Variants of a minibinder against a DUF7079 domain-containing protein

The target was a DUF7079 domain-containing protein.

Target sequence: MIKPINIKERKPVWIALSDFYPDTELQDSDFRYIAKTIIESPYPFEEVKTINMYEVFPVLQPNLLQPAGEWAGFNEEWLIEAITDHLRKGNRLHRILISISYKKYSWMQEDYWIQLENIFNEILNK

Starting binder sequence: GREERIAYLKRRIKFVKKMAEHNEAFLQKYKRMRAKSGGALGAFLDFLISELEADQAETERVLEELKEELREAEQ

All structures and binding outcomes described here were predicted by computation, and none was measured in an assay.

1. When it came to F26Q, predicted binding became far worse than in the starting design, which remained the running best. Phe26, on the binder's first helix, had rested against target Ile100, Lys103 and Lys104. The mutant could not be placed reliably on the target. Polar glutamine was probably a poor substitute for a ring covering isoleucine and the hydrocarbon stems of two lysines.

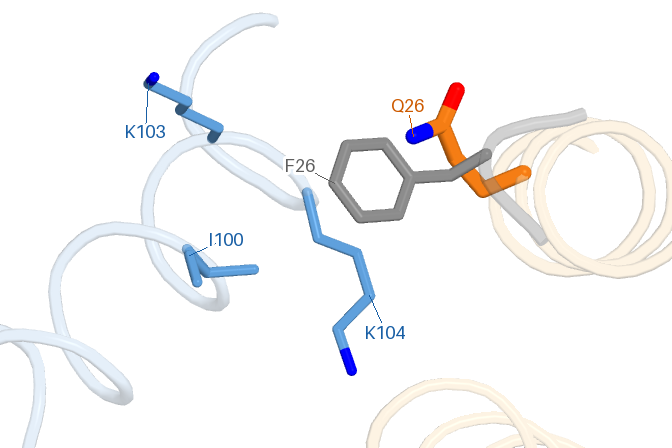
F26Q, with the old side chain in gray, the new one in orange, and target Ile100, Lys103 and Lys104 in blue. Throughout, dashed lines are the polar contacts of just the one model drawn; the description keeps to bonds found in a majority of the models.

2. The next entry, F15L, was a predicted improvement on the running best and was carried forward. Leucine kept the contact that phenylalanine had made from the first helix to target Met108, and binder Arg11 gained a salt bridge to target Asp23. The smaller hydrophobic side chain may have let the helix settle more favorably.

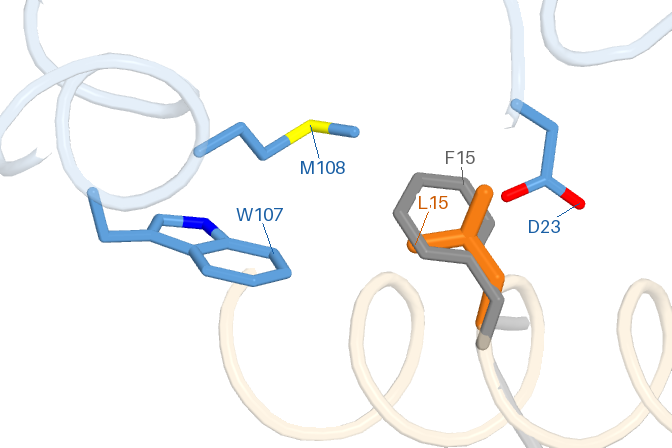
F15L with target Asp23, Trp107 and Met108.

3. Introduced into the running best, H22V produced a loss in predicted binding. Like histidine, valine touched target Trp107 from the first helix, and it added target Lys104. Elsewhere, binder Leu15 reached Trp107, but binder Phe26 lost target Ile100, which may have outweighed the new contacts.

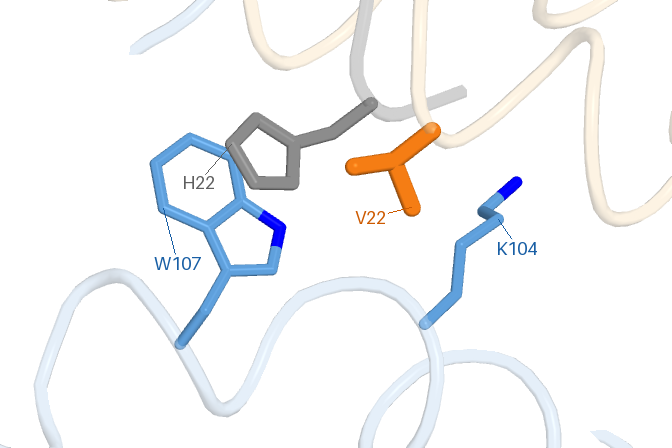
H22V with target Lys104 and Trp107.

4. The effect of L15Y on predicted binding was strongly detrimental. Binder Leu15 had lain against target Met108, whereas the mutant had no dependable bound arrangement. Tyrosine's rigid ring and polar hydroxyl were perhaps hard to accommodate beside the methionine.

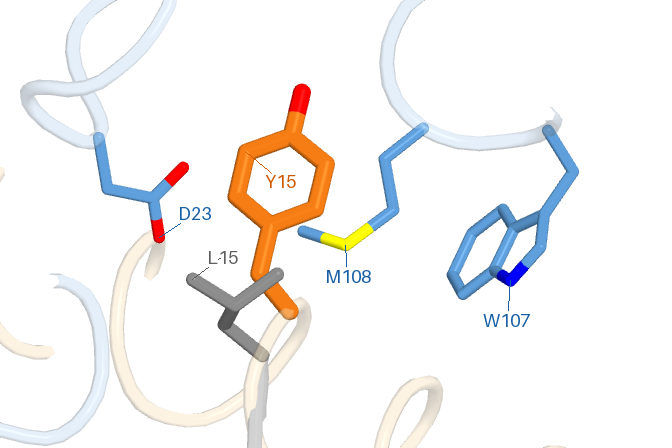
L15Y with target Asp23, Trp107 and Met108.

5. The bottom line on M19T was much poorer predicted binding. Met19, on the binder's first helix, had reached target Leu65, Tyr105, Trp107 and Met108, and with threonine the binder's placement became uncertain. A short, branched, polar side chain probably could not fill this hydrophobic site.

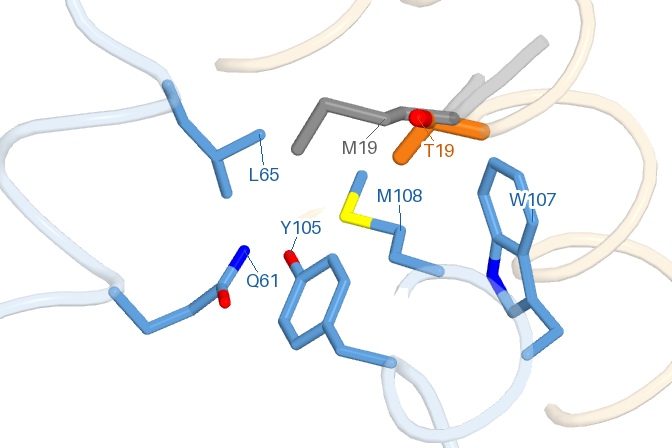
M19T with target Gln61, Leu65, Tyr105, Trp107 and Met108.

6. Once F26E was made, the binder was predicted to hold the target far more loosely. No reliable complex emerged. Although target Lys103 and Lys104 might seem to invite a negative charge, the result suggested that the ring's nonpolar contact with them and with Ile100 mattered more.

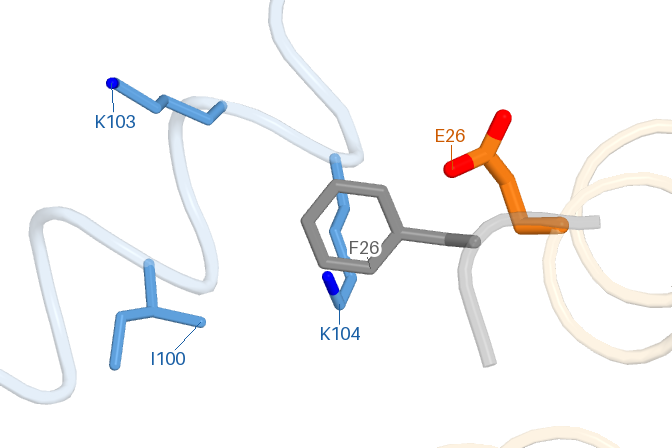
F26E with target Ile100, Lys103 and Lys104.

7. As for F44L, modelled binding got worse. Phe44, on the binder's second helix, had leaned on target Ile100, while leucine made no lasting contact with the target. The swap preserved hydrophobicity but apparently gave up the necessary reach.

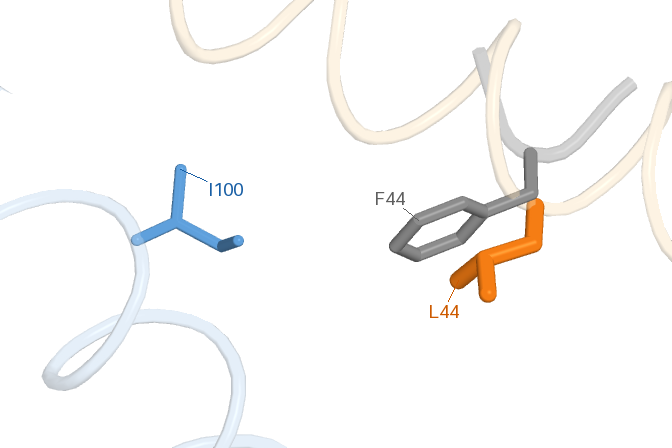
F44L with target Ile100.

8. The F44V entry was a predicted regression from the running best. Valine also failed to maintain contact with target Ile100, and the salt bridge between binder Arg11 and target Asp23 disappeared. Both swaps at this position pointed to a need for the larger aromatic side chain.

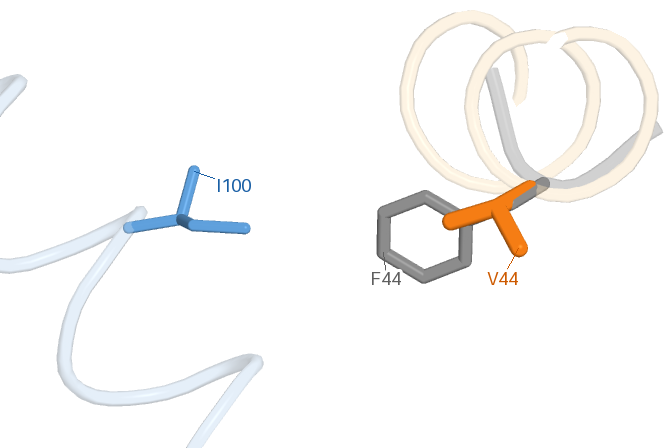
F44V with target Ile100.

9. Placed in the running best, K18W produced a large loss in computed binding. Lysine and tryptophan both lay against target Trp107 from the binder's first helix, so the contacts did not explain the drop.

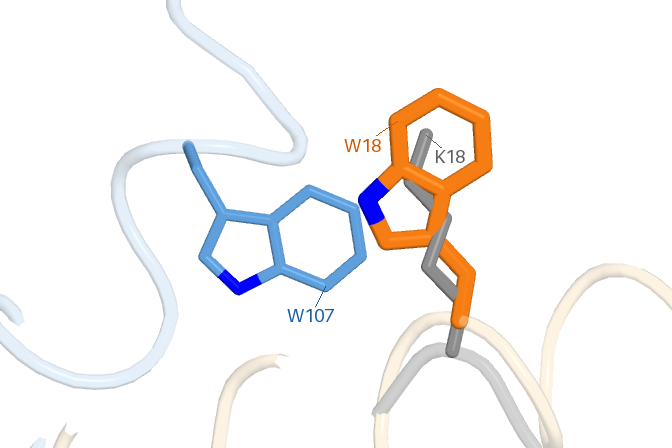
K18W with target Trp107.

10. The effect of E51L on predicted binding was favorable, and this mutant, which also carried F15L, became the running best. Glu51, on the binder's second helix, had lacked a stable partner on the target, whereas leucine met target Leu97. Replacing a charge with a nonpolar side chain probably extended the hydrophobic patch where binder Phe47 already touched that leucine.

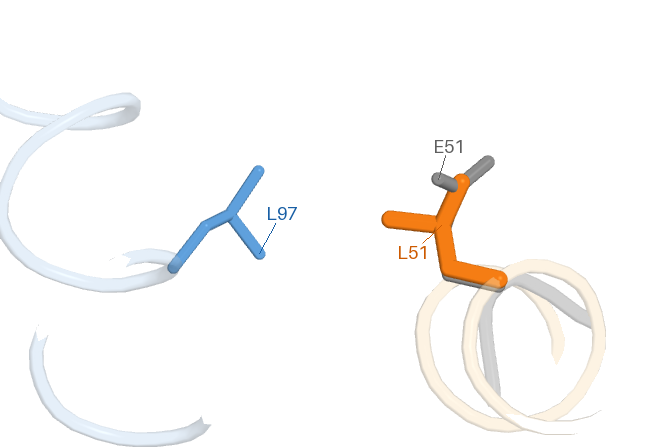
E51L with target Leu97.

11. The verdict on F26Q, now combined with F15L and E51L, was again much poorer predicted binding. Without the ring against target Ile100, Lys103 and Lys104, no convincing bound structure was obtained. The two retained swaps evidently could not compensate.

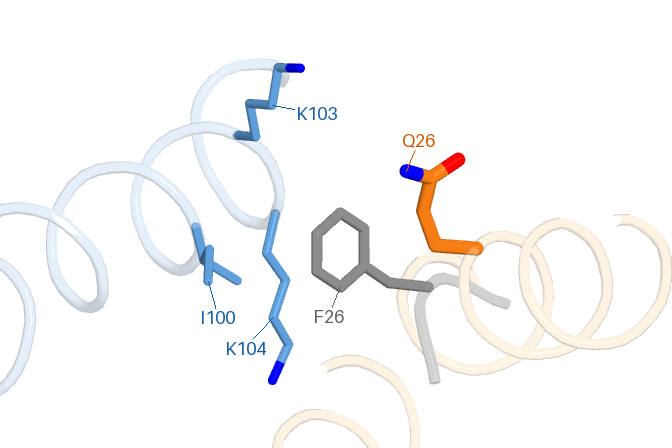
F26Q with target Ile100, Lys103 and Lys104.

12. With N23M in place, the binder was expected to bind more loosely. Asn23, on its first helix, had touched target Lys104 and Tyr105 and formed a hydrogen bond to the tyrosine. Methionine kept only the Lys104 contact, suggesting that the polar amide was worth more here than added hydrophobic surface.

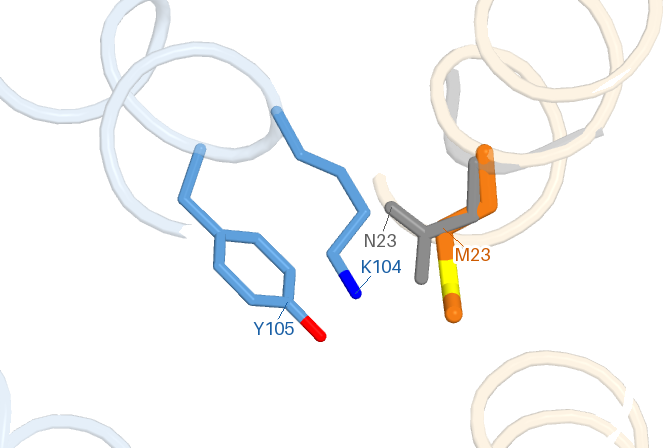
N23M with target Lys104 and Tyr105.

13. When it came to L15F, which restored the starting residue, predicted binding got worse. Phenylalanine touched target Leu64 as well as Met108, the leucine's partner, yet the wider contact brought no benefit. This agreed with the second mutant and suggested that fit mattered more than size.

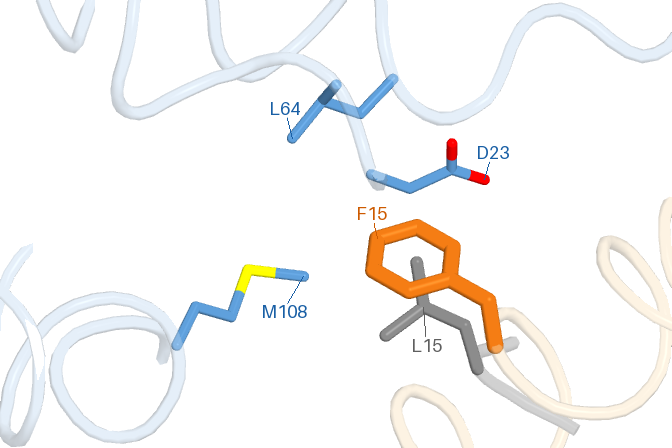
L15F with target Asp23, Leu64 and Met108.

14. The H22K entry fell behind the running best in computed binding. Lysine preserved histidine's contact with target Trp107, leaving no obvious cause. Since valine had also fared worse, the flat histidine ring may have suited the tryptophan better than either replacement.

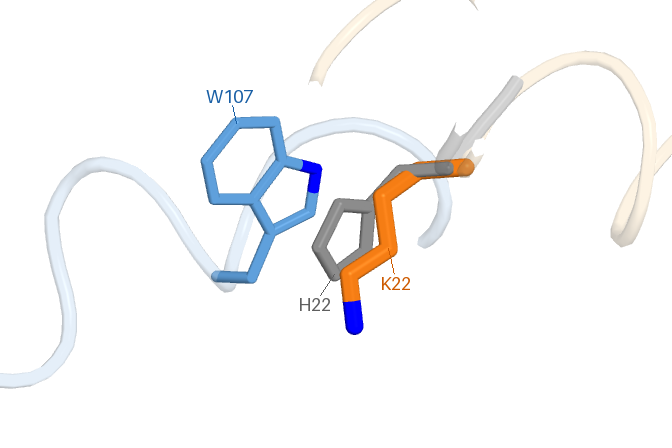
H22K with target Trp107.

15. Introduced into the running best, M19Y produced a steep loss in predicted binding. Binder Met19 had nestled among target Leu65, Tyr105, Trp107 and Met108, but the mutant's position on the target was unresolved. With both smaller threonine and bulkier tyrosine disfavored, the site appeared to need a long, flexible, nonpolar side chain.

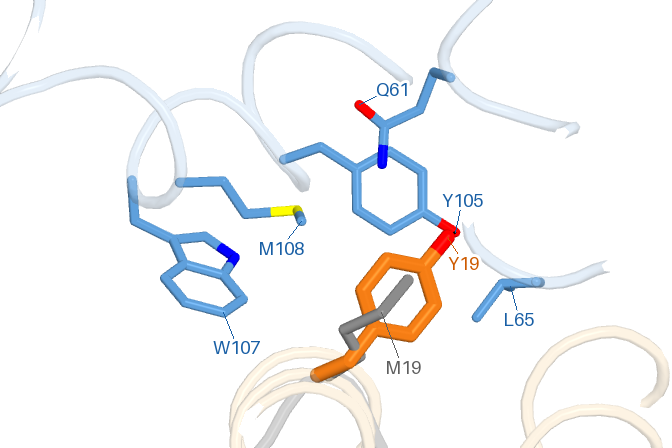
M19Y with target Gln61, Leu65, Tyr105, Trp107 and Met108.

16. The effect of L48V on modelled binding was favorable, and the swap joined F15L and E51L in the running best. Both leucine and valine contacted target Ile100 from the binder's second helix. The contacts alone did not account for the gain, although the more compact valine may have fitted with less crowding.

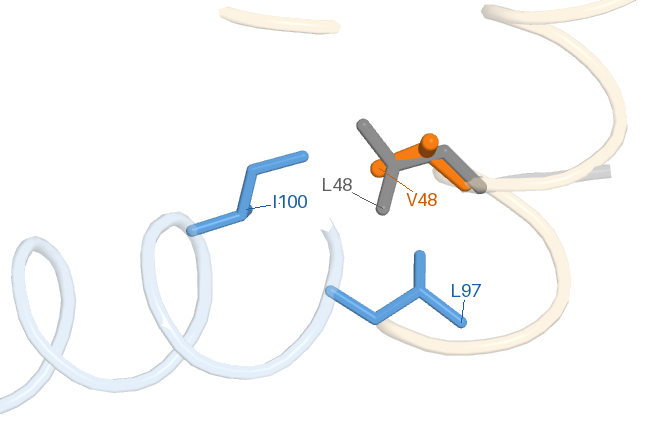
L48V with target Leu97 and Ile100.

17. The bottom line on L15W was poorer predicted binding. Tryptophan kept leucine's contact with target Met108 and added target Trp107, while binder Glu65 came against target Pro67. As with phenylalanine and tyrosine, an aromatic ring seemed to fit this position less well than leucine.

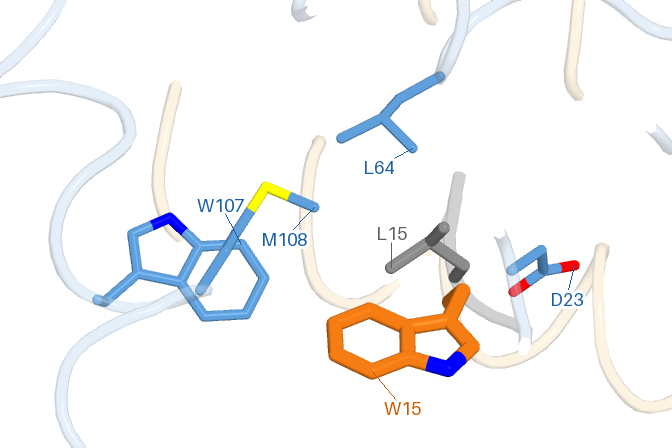
L15W with target Asp23, Leu64, Trp107 and Met108.

The best design overall carried F15L, L48V and E51L. It ranked far above the starting design in predicted binding, and its interface was modelled with confidence.

Final binder sequence: GREERIAYLKRRIKLVKKMAEHNEAFLQKYKRMRAKSGGALGAFLDFVISLLEADQAETERVLEELKEELREAEQ

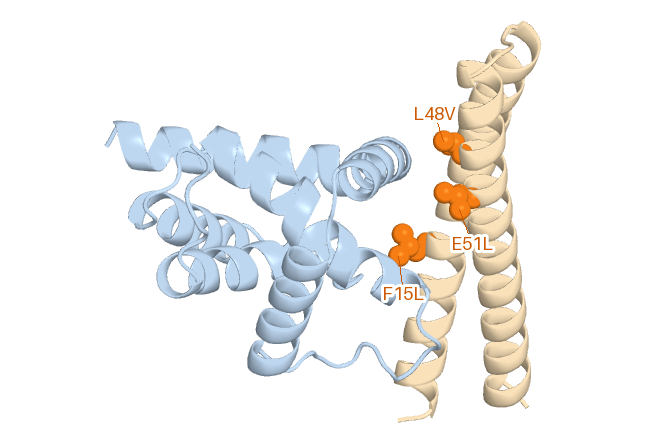
The whole final complex, with the target in pale blue, the binder in pale orange, and the side chains changed by F15L, L48V and E51L as orange spheres.

The predictions favored a largely hydrophobic binder face laid across the target's helices. On the binder's first helix, they called for flexible Met19 among target Leu65, Tyr105, Trp107 and Met108, and aromatic Phe26 over target Ile100, Lys103 and Lys104. They also preferred binder Leu15 beside target Met108, and binder Lys18 and His22 against target Trp107. On the second helix, they favored long-reaching Phe44 and compact Val48 against target Ile100, and nonpolar Leu51 against target Leu97.

Among polar contacts, the predictions supported keeping binder Asn23 hydrogen-bonded to target Tyr105. In the final model, binder Arg12 also bonded to the backbone of target Leu64 and Gln66, and binder Asp55 paired with target Lys104 and Tyr105, although neither binder position was varied. The changes to avoid in the binder, according to the predictions, were aromatic rings at 15, tryptophan at 18, threonine or tyrosine at 19, valine or lysine at 22, methionine at 23, polar or acidic side chains at 26, and smaller aliphatic ones at 44.